Side-chain replacements in a nanobody against an AbiEi family antitoxin domain

The surface covered by this nanobody (VHH) lies at the C-terminal end of its target, a type IV toxin-antitoxin system AbiEi family antitoxin domain-containing protein from Saprospirales. It consists of helices, a connecting loop and the chain terminus, and it mixes hydrophobic side chains with charged ones. All structures and effects described here come from computational prediction, and none is measured.

Target sequence: MKNLSNIAQLFERNSGIIGVKTLLENGVPYYHIKGLLADGVIVRLRRGVYKWAAKETDEMAEVARIVPKGVFCLLSAAFYFRLTTTVPGRHHLAIPDDRKVVLPDYPPIQLYFWNETPYSLGVATAELTGGSIKIYDLEKTVCDIIRHRNKIGFEVLKEILKNYLDRKDRNLNRLHFYAKQLNIFNKVDEFLNILL

Starting nanobody sequence: QVKLEESGGGLVQAGGSLRLSCAASERTENYLAWAWFRQAPGAEREFVAVIGSFSGRTYYADSVKGRFTISRDNAKVTVYLQMNNLKREDTAVYFCAVSYGASNARSPNGKYYWGQGTQVTVSS

A model of the two together, with the target as the first chain:
Amino acid sequence: MKNLSNIAQLFERNSGIIGVKTLLENGVPYYHIKGLLADGVIVRLRRGVYKWAAKETDEMAEVARIVPKGVFCLLSAAFYFRLTTTVPGRHHLAIPDDRKVVLPDYPPIQLYFWNETPYSLGVATAELTGGSIKIYDLEKTVCDIIRHRNKIGFEVLKEILKNYLDRKDRNLNRLHFYAKQLNIFNKVDEFLNILL
Amino acid sequence: QVKLEESGGGLVQAGGSLRLSCAASERTENYLAWAWFRQAPGAEREFVAVIGSFSGRTYYADSVKGRFTISRDNAKVTVYLQMNNLKREDTAVYFCAVSYGASNARSPNGKYYWGQGTQVTVSS
Repeated sequence: MKNLSNIAQLFERNSGIIGVKTLLENGVPYYHIKGLLADGVIVRLRRGVYKWAAKETDEMAEVARIVPKGVFCLLSAAFYFRLTTTVPGRHHLAIPDDRKVVLPDYPPIQLYFWNETPYSLGVATAELTGGSIKIYDLEKTVCDIIRHRNKIGFEVLKEILKNYLDRKDRNLNRLHFYAKQLNIFNKVDEFLNILL
Repeated sequence: QVKLEESGGGLVQAGGSLRLSCAASERTENYLAWAWFRQAPGAEREFVAVIGSFSGRTYYADSVKGRFTISRDNAKVTVYLQMNNLKREDTAVYFCAVSYGASNARSPNGKYYWGQGTQVTVSS
């Protein structure tokens, strides 16, 4: 049986967010978790995932724990890279098409069920307060935005493309490679030529 | 920052041909486009031709269409301008440029790094 100080250290070693399995394996049984919830020491992010209430964490890191196979995509990734000033109204994450996910009421999350190539191509990791996230890299984000252009709106798409092309860290060879792998080379070329 | 060196300019009679070359000091795969501009005395710099980096698509000013051809040799980091059937109005300093950011690429006010230029003079 662990005292409150030991439990606080357990959360700290896990960046403030722990799944129920880890809590059980470390001697924190269900009745103890229930008490910690009732006392407001921890909060439930979703069924089976808990956060130390006093710990400041980035909401994206919390969402990454809610959706463990999720990769941040589309407007969420575009906003993260500062390609747009449009704040997404929901967190956008891609998951494999055979995954079931129980989502909480808050924060708002939009899931996209992608096949293997769109899902696995261009995955990167970012370190945030509260843990690491999976996010598509800069060039994959541009490709995915173009793939979903009909839902993004032309003015936001144009903003994203312009800001991408103005970046010093852009990699047009990587963009070319992703466009080929996703079978969208001609569409990417068409949008780039609008800016020429 | 890339450095661009133009060559191949000179004096030519109307109806003749010249081939301009532009060599880059480094590989230019990550620049958006290569372009040629020209500037006659007392005039503003004007667009001549551009080749995009992504697909190699080309565009030309109306005044040179059918007479000038832009091309690129990726292995040598060189862009060319083949100028055929030259006219007196083609007389200008020709500038090579690479585009480093999104802009109106057919405007001299675009986001370009510039060469120092090479003189082309077309005599009557």

Numbering is sequential along each chain and follows no antibody scheme. Residues cited from 162 onward belong to the target, and all lower numbers to the nanobody. Each mutant is built on, and compared with, the best design so far, called the incumbent.

1. R57K/A105L. In the starting design, R57 of CDR2 forms a salt bridge with target D189 and lies against N193, while A105 of CDR3 touches the terminal L196. Swapped in together, the replacements boost predicted binding, and this mutant becomes the incumbent. K57 keeps the salt bridge and rests against D189 instead of N193, and L105 still meets L196. Leucine plausibly buries more of that hydrophobic residue than alanine does, although the gain cannot be assigned to either replacement alone.

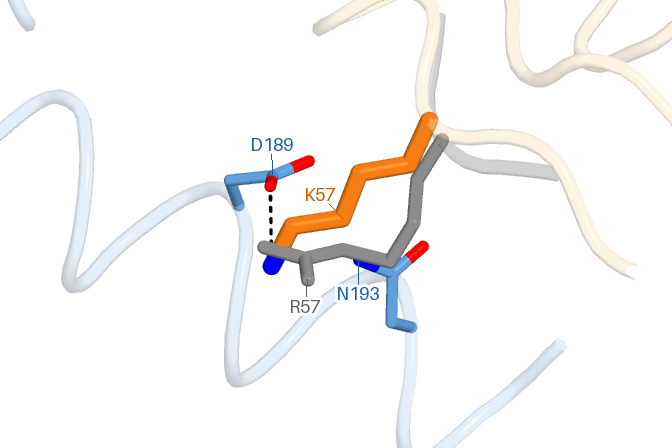
R57K beside target D189 and N193, with the old side chain in gray, the new one in orange and target residues in blue. Throughout, dashed lines are the polar contacts of just the one model drawn; the text goes by what most predictions agree on, which may be fewer bonds.

2. N104V/L105F. In CDR3, N104 only grazes target L196, whereas L105 sits against it. The computed binding of the mutant is judged far worse than the incumbent's. V104 makes no lasting contact and F105 merely brushes I194 and L196, although nanobody S103 gains a backbone hydrogen bond to L195. The aromatic ring may fit the terminus less closely than leucine.

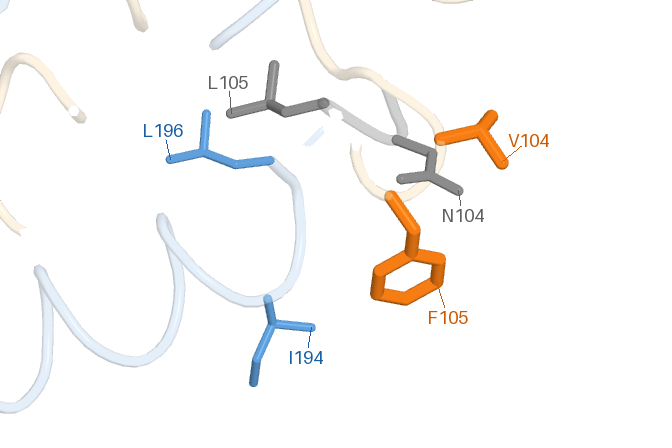
N104V/L105F near target I194 and L196, with the previous nanobody laid onto the new pose.

3. A102T/L105V. A102 of CDR3 nestles against target K162 and L165 and hydrogen-bonds through its backbone to D166; L105 contacts L196. When the pair is introduced, predicted binding is greatly weakened. T102 keeps L165 and adds a hydrogen bond to D166 but loses K162, V105 still reaches L196, and nanobody E29 settles against N173. The extra bond evidently does not compensate, perhaps because β-branched side chains fit one or both sites poorly.

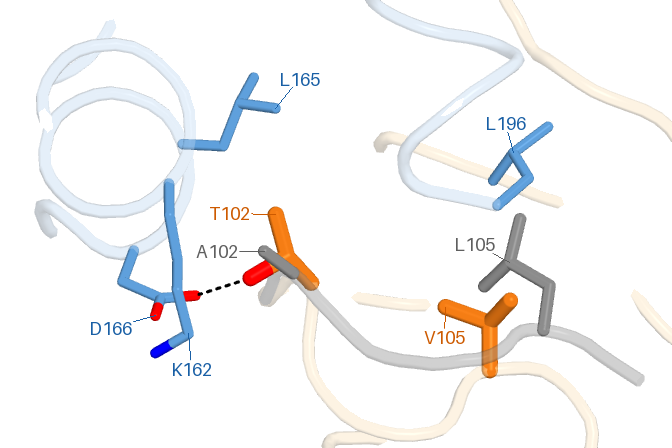
A102T/L105V with target K162, L165, D166 and L196.

4. N30E/A102R. N30 of CDR1 lies along target R170, hydrogen-bonds to it through its own backbone, and bonds to the main chain of R170 and L172. A102 occupies the site by K162, L165 and D166. The change severely impairs modelled binding, and no reliable complex emerges. Although each new charge has an opposite charge nearby, glutamate lacks asparagine's side-chain hydrogen-bond donor, and arginine may be too large for the alanine site.

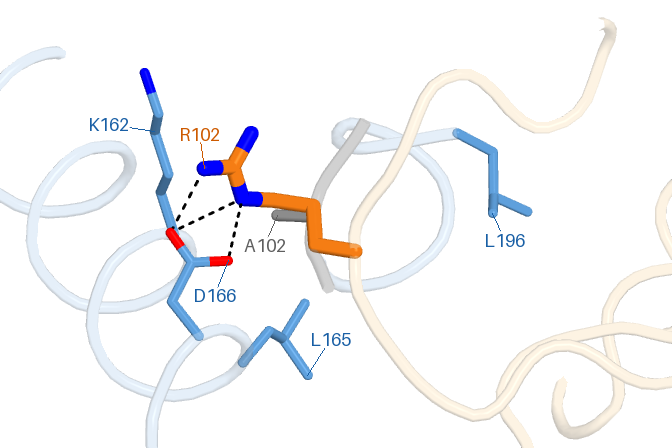
A102R with target K162, L165, D166 and L196.

5. N30F/S103I. N30 hydrogen-bonds to the target loop at R170 and L172, while S103 of CDR3 makes only glancing contact with L195 and L196. Against the incumbent, predicted binding is judged far poorer. The nanobody cannot be placed with confidence, so new contacts are unknown. Phenylalanine cannot supply the amide's hydrogen bonds, which is one likely cause, though isoleucine may contribute.

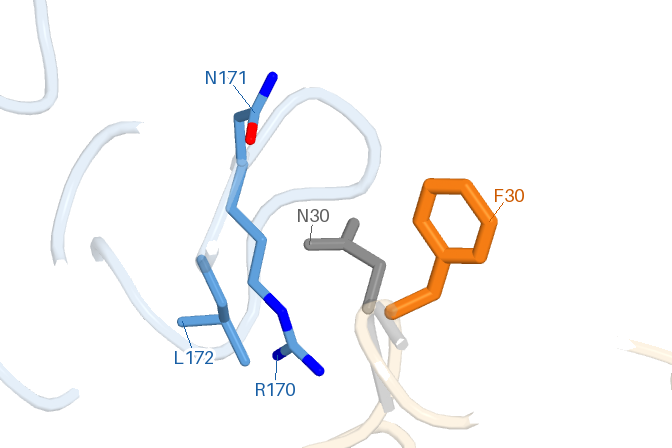
N30F beside target R170, N171 and L172.

6. A102N/L105D. Both original residues offer nonpolar surface, A102 to target K162 and L165, and L105 to L196. With these replacements, expected binding is much weakened and the arrangement of the complex becomes uncertain. Burying polar groups against leucines would cost hydration, and aspartate could also be repelled by the target's terminal carboxylate.

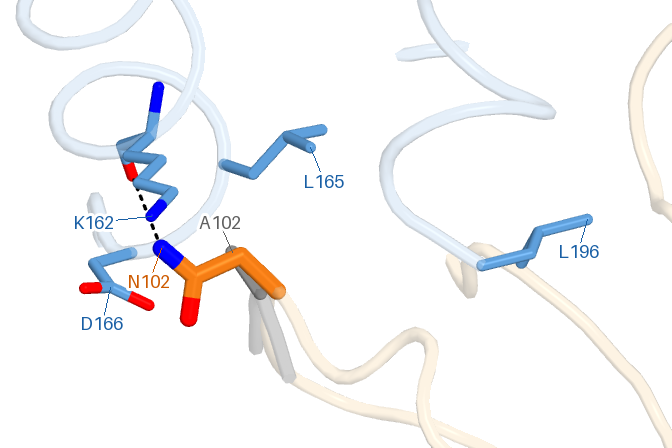
A102N with target K162, L165, D166 and L196.

7. N30L/L105T. N30 engages the main chain of target R170 and L172, and L105 covers L196. Placed in the incumbent, the pair sharply impairs predicted binding. L30 retains only the backbone hydrogen bond to R170, T105 still touches L196, and nanobody E29 comes to lie against N173. Leucine is close to asparagine in size, so the missing polar group is a plausible cause, as is the smaller hydrophobic surface of threonine.

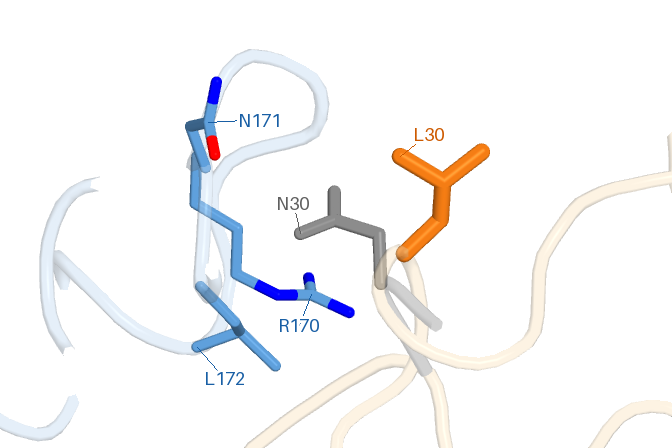
N30L beside target R170, N171 and L172.

8. N30V/Y100H. Like N30, Y100 of CDR3 forms a backbone hydrogen bond to target R170; N30 additionally bonds to the loop's main chain. The mutant's computed binding is judged far worse. V30 preserves its backbone bond alone, while H100 loses its own and just skims L165 and R170. The hold on this loop appears to loosen from both sides.

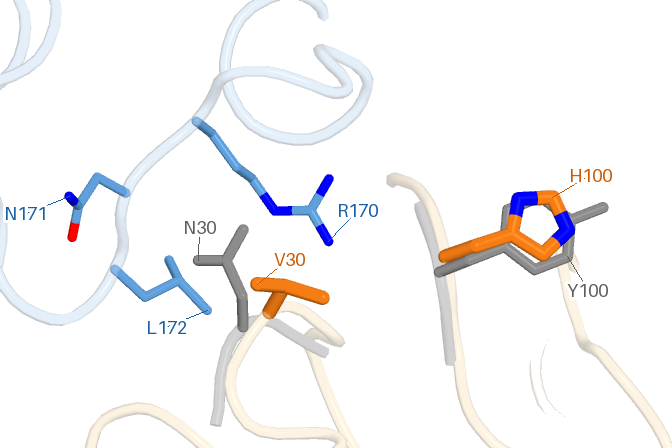
N30V/Y100H with target R170, N171 and L172.

9. Y31K/S103F. Both positions are peripheral: Y31 of CDR1 lightly touches target R170 and L172, and S103 does the same at L195 and L196. When they are replaced, predicted binding is greatly weakened, leaving no dependable model of the complex. The sparse original contacts do not explain this. Lysine might be repelled by R170, or phenylalanine might crowd the terminus.

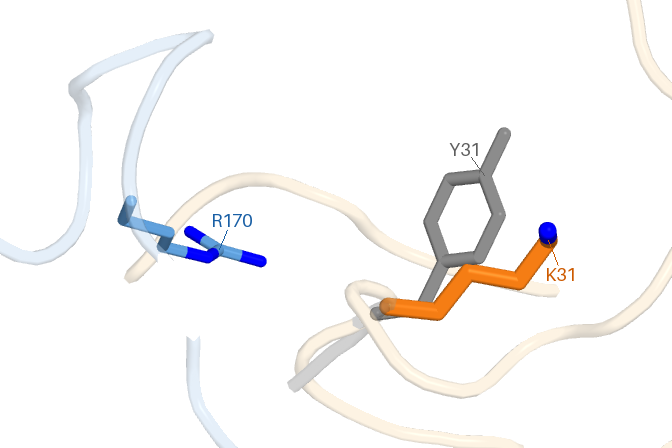
Y31K near target R170.

10. Y59W/S103E. Y59 of CDR2 grazes target N193, and S103 sits at the edge of L195 and L196. The change strongly impairs modelled binding. W59 now lies against N193 and L196, and K57 also reaches N193, but E103 has no steady partner. Nanobody N30 and L32 lose their close fit with R170, as does S55 with F185. The new contacts may come at the price of shifting the nanobody away from established ones.

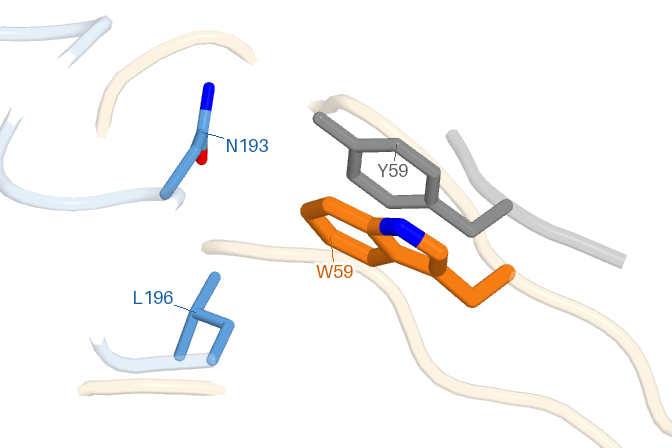
Y59W beside target N193 and L196.

11. F54Y/G101P. F54 of CDR2 fills a largely hydrophobic pocket lined by target L175, H176, F185, V188, D189 and L192, whereas G101 of CDR3 brushes L165 and D166. Predicted binding is judged far below the incumbent's, and no trustworthy placement is found. The pocket may lack room or a partner for a hydroxyl, and proline may forbid a backbone shape that glycine allows.

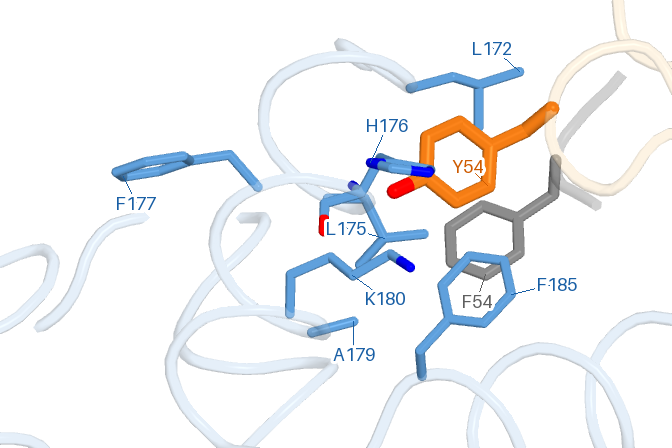
F54Y near target L172, L175, H176, A179 and F185, with the mutant laid onto the earlier design's pose.

12. Y31F/S103Y. Y31 makes marginal contact with target R170 and L172, as S103 does with L195 and L196. Once these replacements are introduced, computed binding is severely weakened and the binding mode is unresolved. Y31F removes only a hydroxyl, so the added bulk at 103 is a reasonable suspect, but a structural role for that hydroxyl cannot be excluded.

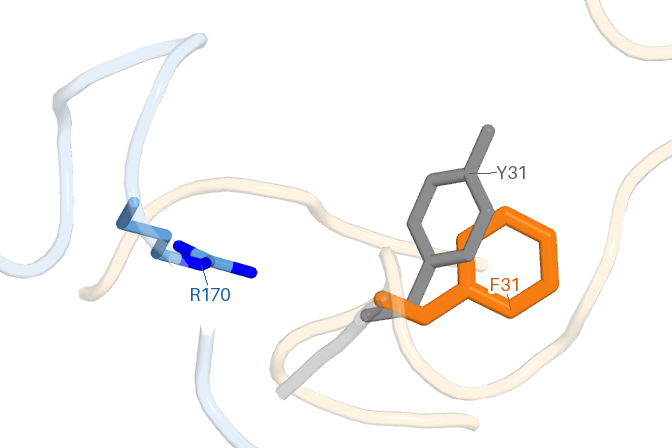
Y31F near target R170.

13. L32D/F54Y. L32 of CDR1 rests among target L165, R170 and L172, and F54 occupies the pocket between L175 and L192. Swapped into the incumbent, the pair greatly impairs predicted binding and yields no credible docked structure. Both replacements bring polar groups into hydrophobic surroundings, a cost that the nearness of R170 to the aspartate seems unable to offset.

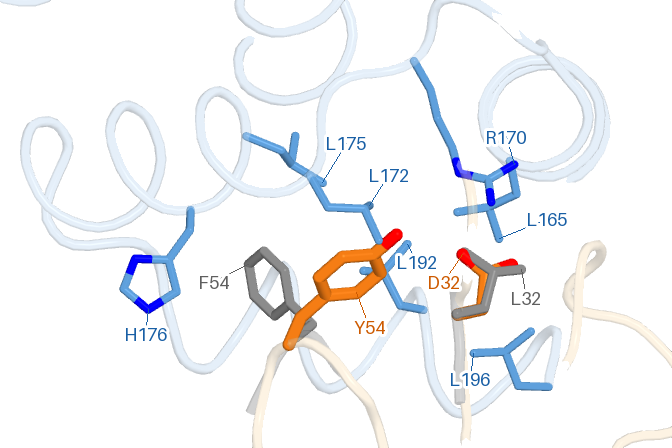
L32D/F54Y with target L165, R170, L172, L175, H176 and L192, the mutant being laid onto the earlier design's pose.

14. S103D/K111R. S103 skims target L195 and L196, and K111 of CDR3 forms a salt bridge with D166. The mutant's modelled binding is judged worse. R111 maintains that bridge, and D103 forms one with K162 but also approaches the like-charged D166. Meanwhile A102 loses K162, and K57 gives up its bridge to D189 while gaining contact with N193. Repulsion and these losses probably outweigh the new charge pair.

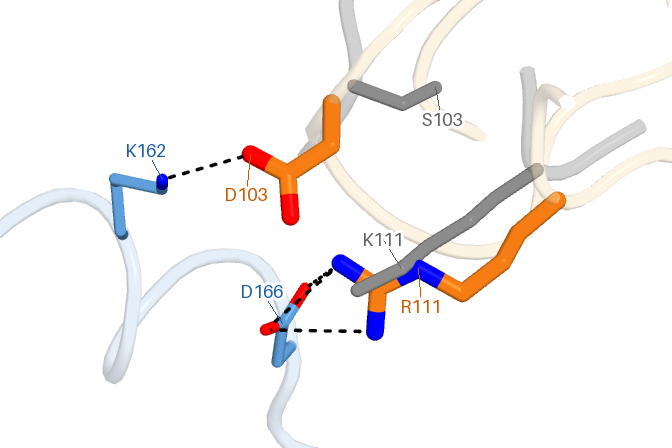
S103D/K111R with target K162 and D166.

15. E29D/G52L. E29 of CDR1 hydrogen-bonds to target N173, and G52 of CDR2 has no persistent target contact. When the pair is introduced, predicted binding is improved, and the mutant becomes the incumbent. D29 keeps the hydrogen bond and L52 lightly touches N193. S55 no longer lies against F185 and D189, though it still hydrogen-bonds to the latter, and K111 comes near the like-charged K162. These contacts do not account for the gain; the shorter acid or the leucine might steady its loop.

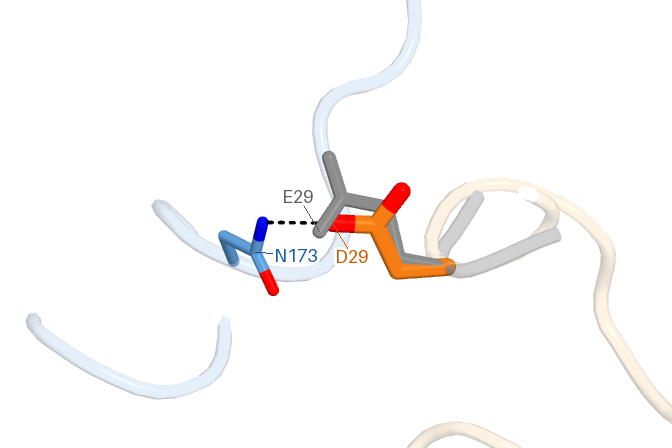
E29D beside target N173.

The best design overall is mutant 15, which carries E29D/G52L/R57K/A105L. Its interface is modelled with confidence, and its predicted binding is far better than that of the starting nanobody.

Final nanobody sequence: QVKLEESGGGLVQAGGSLRLSCAASERTDNYLAWAWFRQAPGAEREFVAVILSFSGKTYYADSVKGRFTISRDNAKVTVYLQMNNLKREDTAVYFCAVSYGASNLRSPNGKYYWGQGTQVTVSS

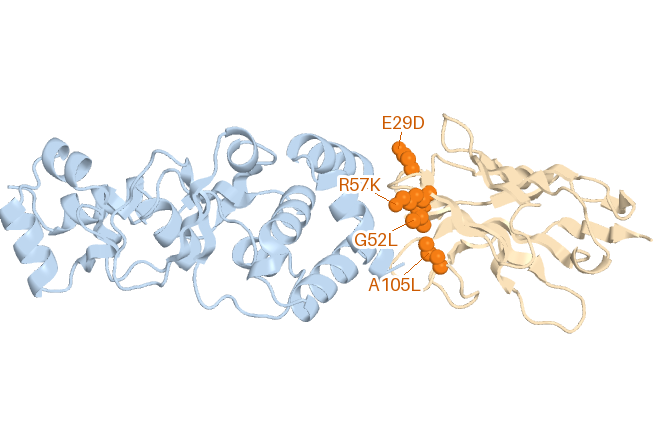
The whole final complex, with the target in pale blue, the nanobody in pale orange and side chains that differ from the start as orange spheres.

Because replacements are always paired, the preferences at single positions remain inferences. The predictions favor a hydrophobic core, with phenylalanine at nanobody position 54 in the target pocket around L175, F185 and L192, leucine at 32 against L165 and L172, and leucine at 105 against L196. Around this core they favor asparagine at 30 and tyrosine at 100 to hold the R170 loop, a small alanine at 102, lysines at 57 and 111 opposite D189 and D166, and serine at 55 bonded to D189. Aspartate at 29, facing N173, is favored together with leucine at 52.

The predictions argue against removing the amide at 30, enlarging 102, placing bulk or negative charge at 103, and putting polar groups at 32, 54 or 105. Even among hydrophobic residues, mutants with valine or phenylalanine at 105 fare poorly, as do both that alter Y31. An added hydrogen bond or salt bridge does not appear to pay on this surface when existing contacts are lost with it.